A minibinder against dihydrofolate reductase from Bacillota

The starting design is a 65-residue minibinder in which two helices, joined by a short loop, lie against a dihydrofolate reductase from Bacillota. Nothing here is measured: both the structures and the outcomes come from computational prediction.

Target sequence: MQEEIKMKKVVLYIAQSLDGYIADKEGSINWFGGQGTAMIDDRTYFKFIKKIDTVIMGRHTYNQIVNESSPDSWAYQGMTSYVLTRKPRPDTDEIKFIQTDAAHLVNDLVEKGGKDIWVVGGATIVDELIKADLIDIYCIATMPIILGAGKRLFESETSEIPLRLVKSKTHDGIITSVYKRREEDDAD

Starting binder sequence: MELKKELEKYLKKYNRLKSAIDKMKEKSKNGEADDDDYGQFFIFFVQLFYIKREIEKIIKEIKKQ

This is the structural model for those sequences.
């Protein structure tokens, strides 16, 4: 029997404006949503989350989850969570505190097999992994708005990364697109 | 009665997530938000939408009783 070791894929799932910003110049999120409603249809999110068994986040993201958005129970139960922090901390069953950078962590994790890795945030870790070309799948929700300024999803120093569109769908003016790195799609 | 307990659980999750979103908005209004904060808004917003849908489903089931 030929058994293929399935390498984990590193997945980014994020929203942007039509012109490539994740936040406006004032840091507002009031622009999130479709052309007819302020609501985002997140059925793509639930399909996406079923493919994930590992999440990576920064210390600020971790602190916000445990102190604010989900203090009673961990938001990513059933997954292994890696929190990048400079402070040594004891691991729990589901949460590992790591003192390495995101790129080294990702390179170690992809060899373990299983389901995929979701880079939750924040933006600094996302930017690091994009610049290192360590994102395998880009799931981008493009909102029907031009912001003109703000925080870019892709910084100007990012190298050219050829991509292949896997699928897209539209809902209420929002385009959700899934891209893979083109080299993976060129395997015949 | 079990549906009402489940509804209370989801309402608590909704209120906490909404409070987290509101705090993030206040941080950005005061110029205190950093780049890491902005990456999380989308995810929280998507999660809030699904919690809202679960609440609506539970309310609909309660009304059938």
């Amino acid at each position: 029997m030929q058994e293929e070791i399935k390498m984990k894929k590193v997945v980014l799932y994020i929203a942007q404006s039509l012109d490539g910003y994740i936040a406006d110049k004032e840091g507002s999120i009031n622009w999130f949503g479709g052309q007819g409603t302020a609501m985002i249809d997140d059925r793509t999110y639930f399909k996406f989350i079923k493919k994930i068994d590992t999440v990576i986040m920064g210390r600020h993201t971790y602190n916000q989850i445990v102190n604010e958005s989900s203090p009673d129970s961990w938001a990513y139960q059933g997954m292994t969570s890696y929190v990048l922090t400079r402070k040594p901390r004891p691991d729990t069953d589901e949460i590992k505190f790591i003192q390495t950078d995101a790129a080294h962590l990702v390179n170690d994790l992809v060899e373990k097999g299983g389901k995929d890795i979701w880079v939750v945030g924040g933006a600094t870790i996302v930017d690091e992994l994009i610049k290192a070309d360590l994102i395998d799948i880009y799931c981008i929700a493009t909102m029907p708005i031009i912001l003109g300024a703000g925080k870019r999803l892709f910084e100007s120093e990012t190298s050219e990364i050829p991509l292949r569109l896997v699928k897209s769908k539209t809902h209420d003016g929002i385009i959700t697109s899934v891209y893979k790195r083109r080299e993976e799609d060129d395997a015949d | 009665m079990e549906l009402k307990k489940e509804l209370e659980k989801y309402l608590k999750k909704y209120n906490r997530l909404k409070s987290a979103i509101d705090k993030m908005k206040e941080k950005s209004k005061n110029g205190e938000a950093d780049d890491d904060d902005y990456g999380q808004f989308f995810i929280f917003f998507v999660q809030l939408f699904y919690i809202k849908r679960e609440i609506e489903k539970i309310i609909k089931e309660i009304k059938k009783q």

The binder's second helix makes most of the contacts, setting a row of aromatic side chains against the target's strands, loops and helices. Its first helix runs past target Glu68, Ser69, Pro71 and Asp72.

Step 1 is A20F/F42M. Binder Ala20 rests on target Glu68 and Ser69, while binder Phe42 fills a largely nonpolar pocket that includes target Tyr13, Ile14, Ala15 and Phe32. The pair is predicted to be damaging, and no reliable pose emerges. Crowding at position 20 or poorer filling of the pocket could be responsible.

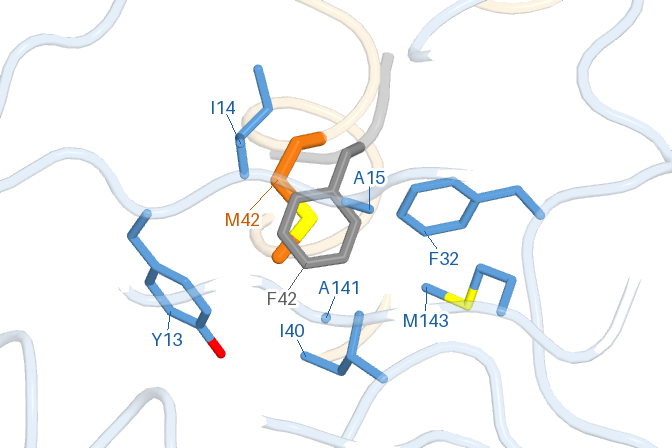
F42M beside target Tyr13, Ile14, Ala15 and Phe32, with the old side chain gray, the new one orange and target residues blue. In every panel, a dashed line is a polar contact in that particular model; the text follows the consensus of the predictions, so the two can differ.

Step 2, Y38S, shrinks a binder tyrosine that lies against target Ala23 and Gly27. This is predicted to be damaging, leaving the pose uncertain. At this stage the binder may depend on the ring to hold that target loop.

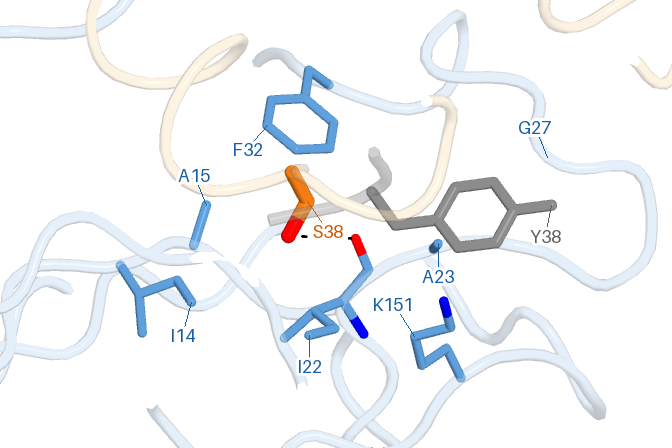
Y38S with target Ile22, Ala23, Gly27 and Phe32.

Step 3 is K23N/D36E/Q47K/F49I. Binder Lys23 grazes target Glu68, binder Asp36 hydrogen-bonds to the target Ala123 backbone, binder Gln47 hydrogen-bonds to target Tyr45, and binder Phe49 covers target Met39 through Asp42. The combination is predicted to be damaging. Without a dependable pose, no single substitution can be blamed.

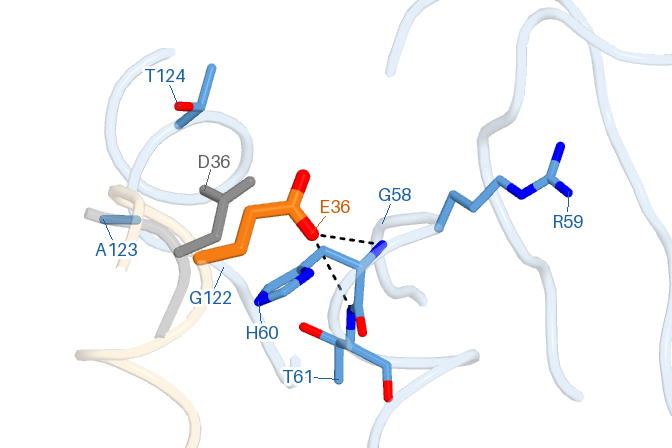
D36E near target His60, Gly122 and Ala123.

Step 4, A33L, enlarges a binder loop residue that has no lasting target contact. The change is predicted to be advantageous and enters the running best. Leu33 meets target Gly27 and Ile29, and binder Tyr38 gains a hydrogen bond to the target Gly27 backbone, although binder Asp35 loses its salt bridge to target Lys151. The larger nonpolar side chain probably steadies the two loops against each other.

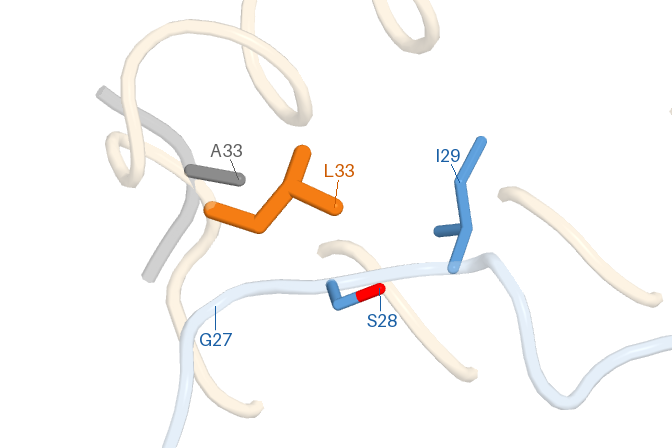
A33L facing target Gly27, Ser28 and Ile29.

Step 5 is Y38H/F42M. Binder Tyr38 now lies along the target loop from Ala23 to Phe32 and hydrogen-bonds to target Asp24, while binder Phe42 still occupies its pocket. Together the substitutions are predicted to be severely damaging. No credible pose remains, perhaps because both sites lose aromatic surface.

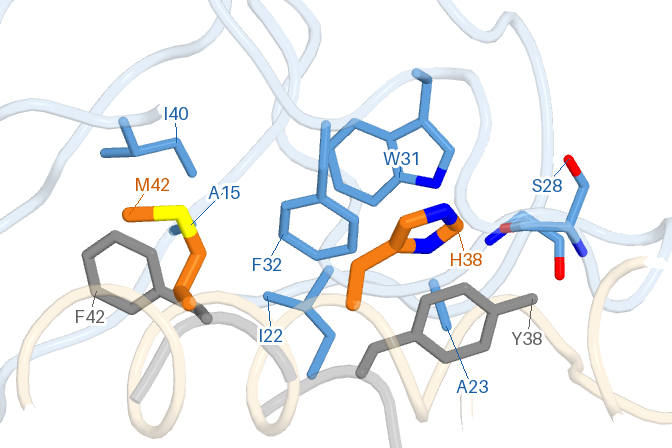
Y38H/F42M among target Ala15, Ala23, Asp24, Trp31 and Phe32.

In step 6, Q47A removes the binder amide that hydrogen-bonds to target Tyr45 and Tyr76. This alone is predicted to be highly damaging, and the placement becomes unreliable. Alanine cannot pair with tyrosine hydroxyls, so those bonds likely help anchor the helix.

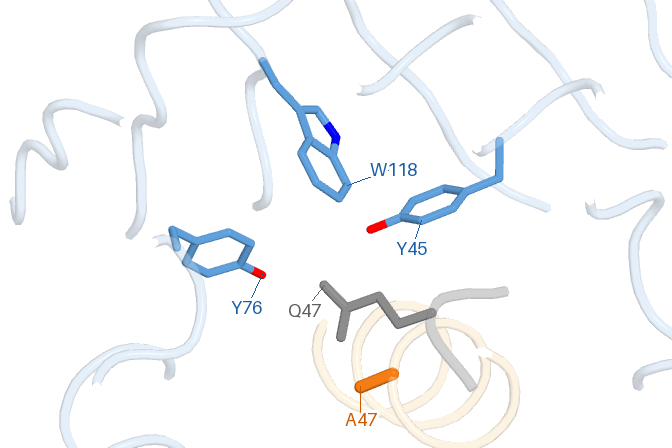
Q47A beside target Tyr45, Tyr76 and Trp118.

Step 7, K12H, alters a binder lysine that forms a salt bridge with target Asp72. It is predicted to be tolerated, with no clear gain, so the running best keeps lysine. Histidine hydrogen-bonds to the same aspartate, which suggests that a polar partner can stand in for a charged one.

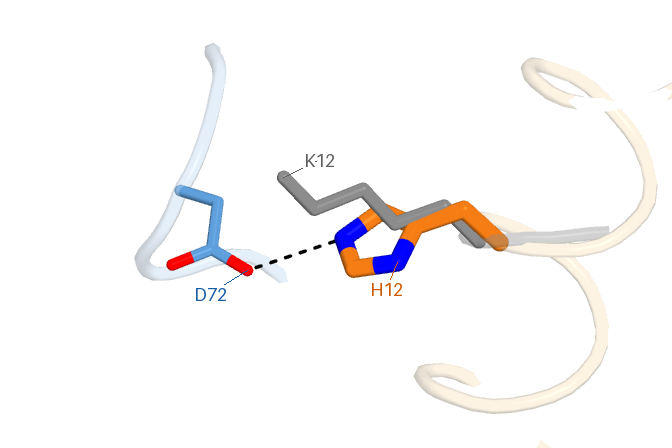
K12H opposite target Asp72.

Step 8 is F41K, at a binder ring that leans on target Ile29 and Phe32. The substitution is predicted to be very damaging and yields no trustworthy pose. A charged, flexible chain is probably a poor match for these nonpolar neighbours.

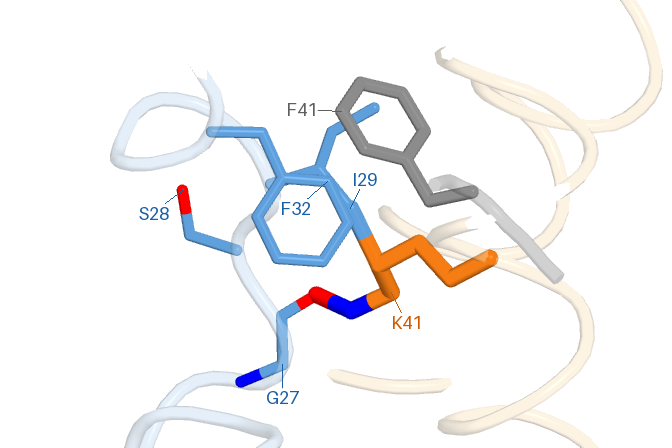
F41K next to target Ile29 and Phe32.

Step 9 is L33Y/D35I/F41Y/F42R. Binder Leu33 and Phe41 share target Ile29, binder Asp35 touches target Lys151, and binder Phe42 sits against target Tyr13, Ile14 and Ala15. The set is predicted to be severely damaging, with no settled pose. Burying arginine in the pocket is a plausible cause, though it is not tested alone.

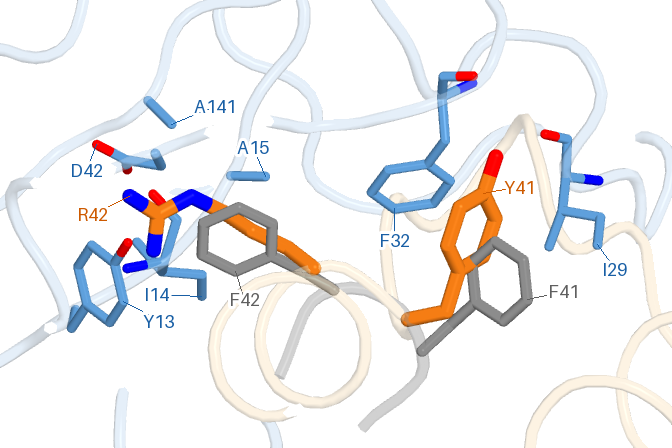
F42R and F41Y with target Tyr13, Ile14, Ile29 and Phe32.

Step 10, L33A/Y38N, shortens two binder side chains that both contact target Gly27 and Ile29. The result is predicted to be strongly damaging, and the pose is again doubtful. Trimming both probably leaves too little to hold the target loop.

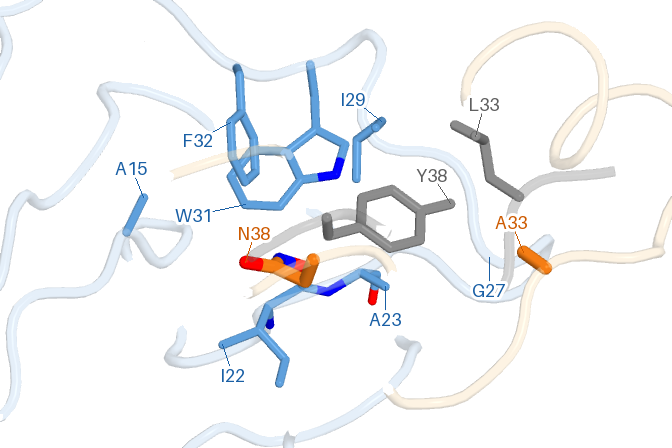
Y38N and L33A near target Ala23, Gly27, Ile29 and Phe32.

Step 11, G39H, adds a side chain where the binder's second helix has no persistent target contact. It is predicted to be advantageous and joins Leu33 in the running best. His39 reaches target Ile14, and binder Ala20 picks up contact with target Glu68. The ring likely fills empty space, and replacing glycine may also stabilize the helix.

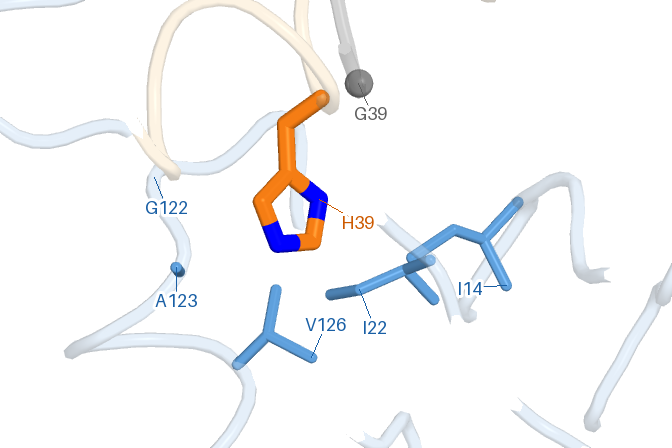
G39H with target Ile14, Ile22 and Gly122.

Step 12 is R16K. Binder Arg16 lies on target Pro71 and forms a salt bridge with target Asp72. Although conservative, the swap is predicted to be damaging. Lysine keeps the bridge but leaves the proline, and binder Lys12 loses its own bridge to target Asp72. These losses apparently outweigh new contacts elsewhere with target Glu68 and His60.

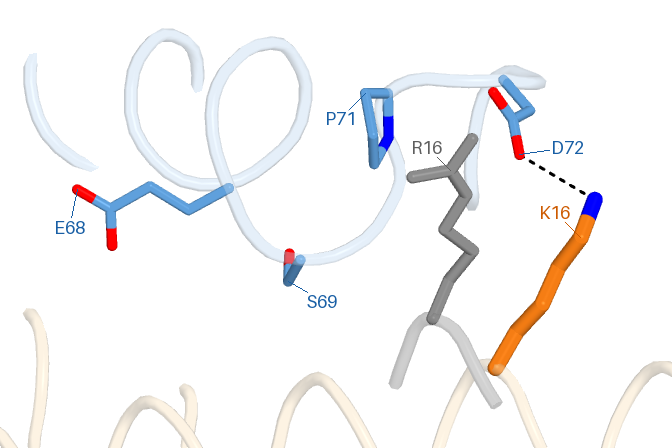
R16K beside target Pro71 and Asp72.

Step 13 tries Y38H alone, replacing the binder tyrosine that hydrogen-bonds to target Asp24 and the target Gly27 and Ser28 backbones. It is predicted to be tolerated, making little difference, and the running best retains tyrosine. Histidine still touches target Ala23 and Gly27 and keeps the bond to target Ser28, which may suffice. This casts suspicion on F42M in step 5, though the binder then lacked His39.

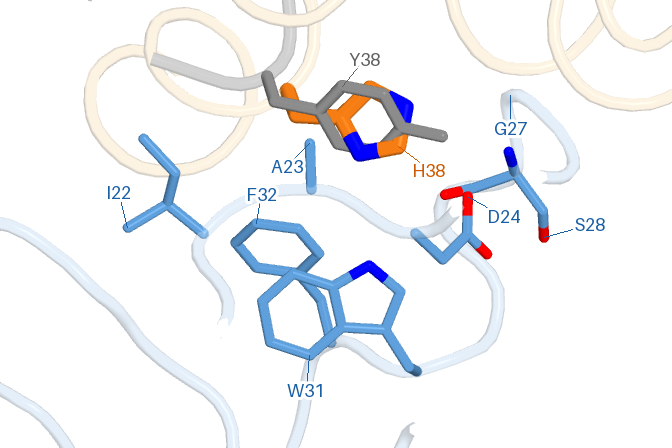
Y38H along target Ala23, Asp24, Gly27 and Ser28.

Step 14 is R16E/F41I/I43K/Q47M. Binder Arg16 pairs with target Asp72, binder Phe41 contacts target Ile29 and Phe32, binder Ile43 rests on target Trp118 and Val120, and binder Gln47 bonds to target Tyr45 and Tyr76. The group is predicted to be heavily damaging and gives no convincing pose. Charge repulsion, poorer packing, a buried lysine and lost hydrogen bonds could each contribute.

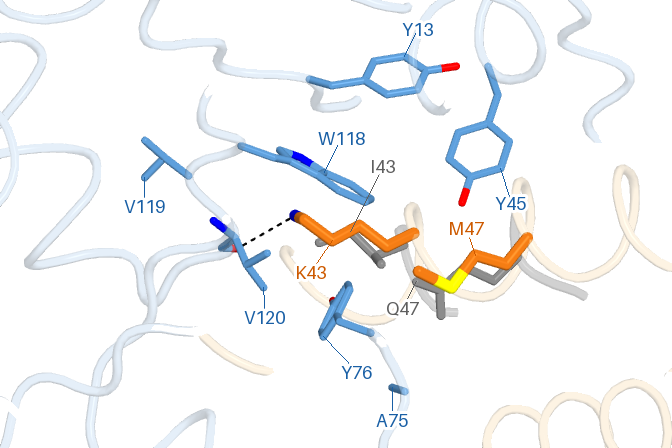
I43K and Q47M near target Tyr45, Tyr76, Trp118 and Val120.

Step 15 is F44W/V46Q. Binder Phe44 touches target Ser69, and binder Val46 touches target Ile40 and Tyr45. This pair is predicted to be advantageous, and the running best takes both. Trp44 spans target Gln64 and Ser69, while Gln46 hydrogen-bonds to target Tyr13 and stays against target Tyr45. The broader ring, the added polar contact or both may explain the gain.

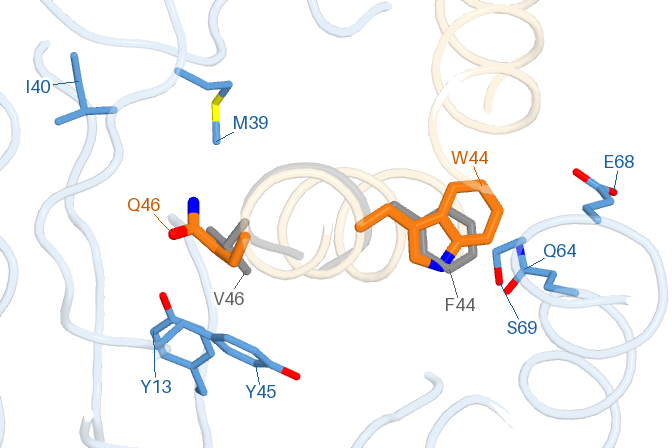
V46Q and F44W with target Tyr13, Tyr45, Gln64 and Ser69.

Step 16 is R16N/D35A/Y38S/I58L. Binder Arg16 contacts target Pro71 and Asp72, binder Asp35 touches target Lys151, binder Tyr38 is bonded into the target loop around Gly27, and binder Ile58 makes no regular target contact. The combination is predicted to be advantageous and becomes the running best. Asn16 stays on target Pro71 and hydrogen-bonds to target Asp72, while Ala35 adds contact with target Ile22. Ser38 touches only target Phe32, and Leu58 remains outside the interface. The contacts do not readily explain the gain, and no substitution can be credited individually. Serine at position 38, damaging in step 2, may be affordable now that binder Leu33 and His39 supply contacts nearby.

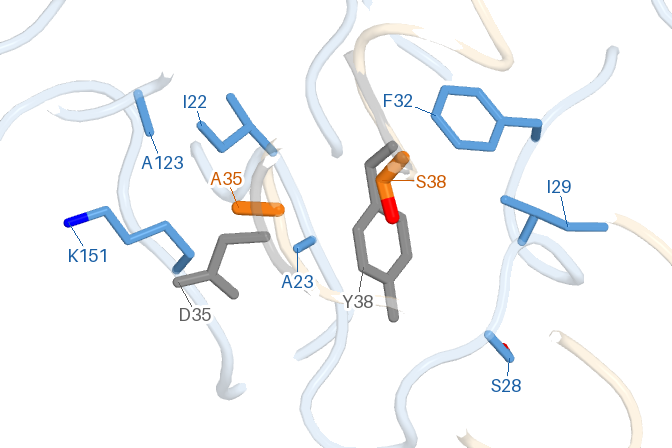
Y38S and D35A near target Ile22, Phe32 and Lys151.

The best design overall carries R16N/A33L/D35A/Y38S/G39H/F44W/V46Q/I58L. It is predicted to be far better than the start, and its interface is modelled with confidence.

Final binder sequence: MELKKELEKYLKKYNNLKSAIDKMKEKSKNGELDADDSHQFFIWFQQLFYIKREIEKLIKEIKKQ

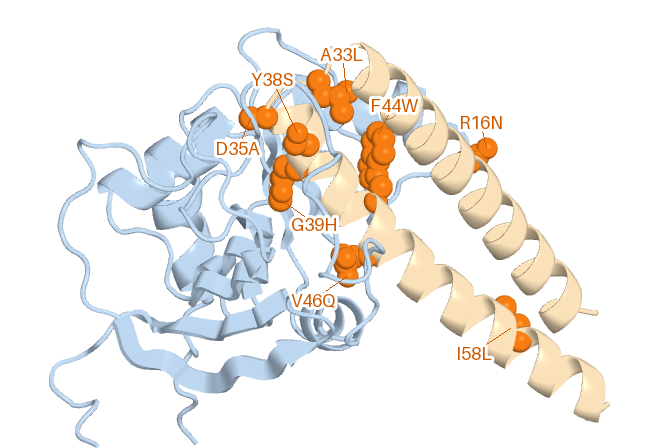
The final complex, with the target pale blue, the binder pale orange and the side chains that differ from the start as orange spheres.

Against this target, the predictions favor a nonpolar core on the binder's second helix: Phe41 against target Ile29 and Phe32, Phe42 in the pocket by target Ile14, and Ile43 on target Trp118. Beside it they favor Gln47, whose amide bonds to target Tyr45 and Tyr76. Only positions 41 and 47 among these are tested singly, but every variant that alters any of them fares worse.

The predictions also favor filling gaps, with leucine at binder position 33 against the target loop and histidine at 39 against target Ile14. Trp44 and Gln46 are supported as a pair. Binder position 12 accepts lysine or histidine facing target Asp72, while position 16 seems to need a polar side chain that also reaches target Pro71, as arginine and asparagine do. The changes to avoid are putting charge into the core, removing the amide at 47, and shrinking position 38 before its neighbours provide other support.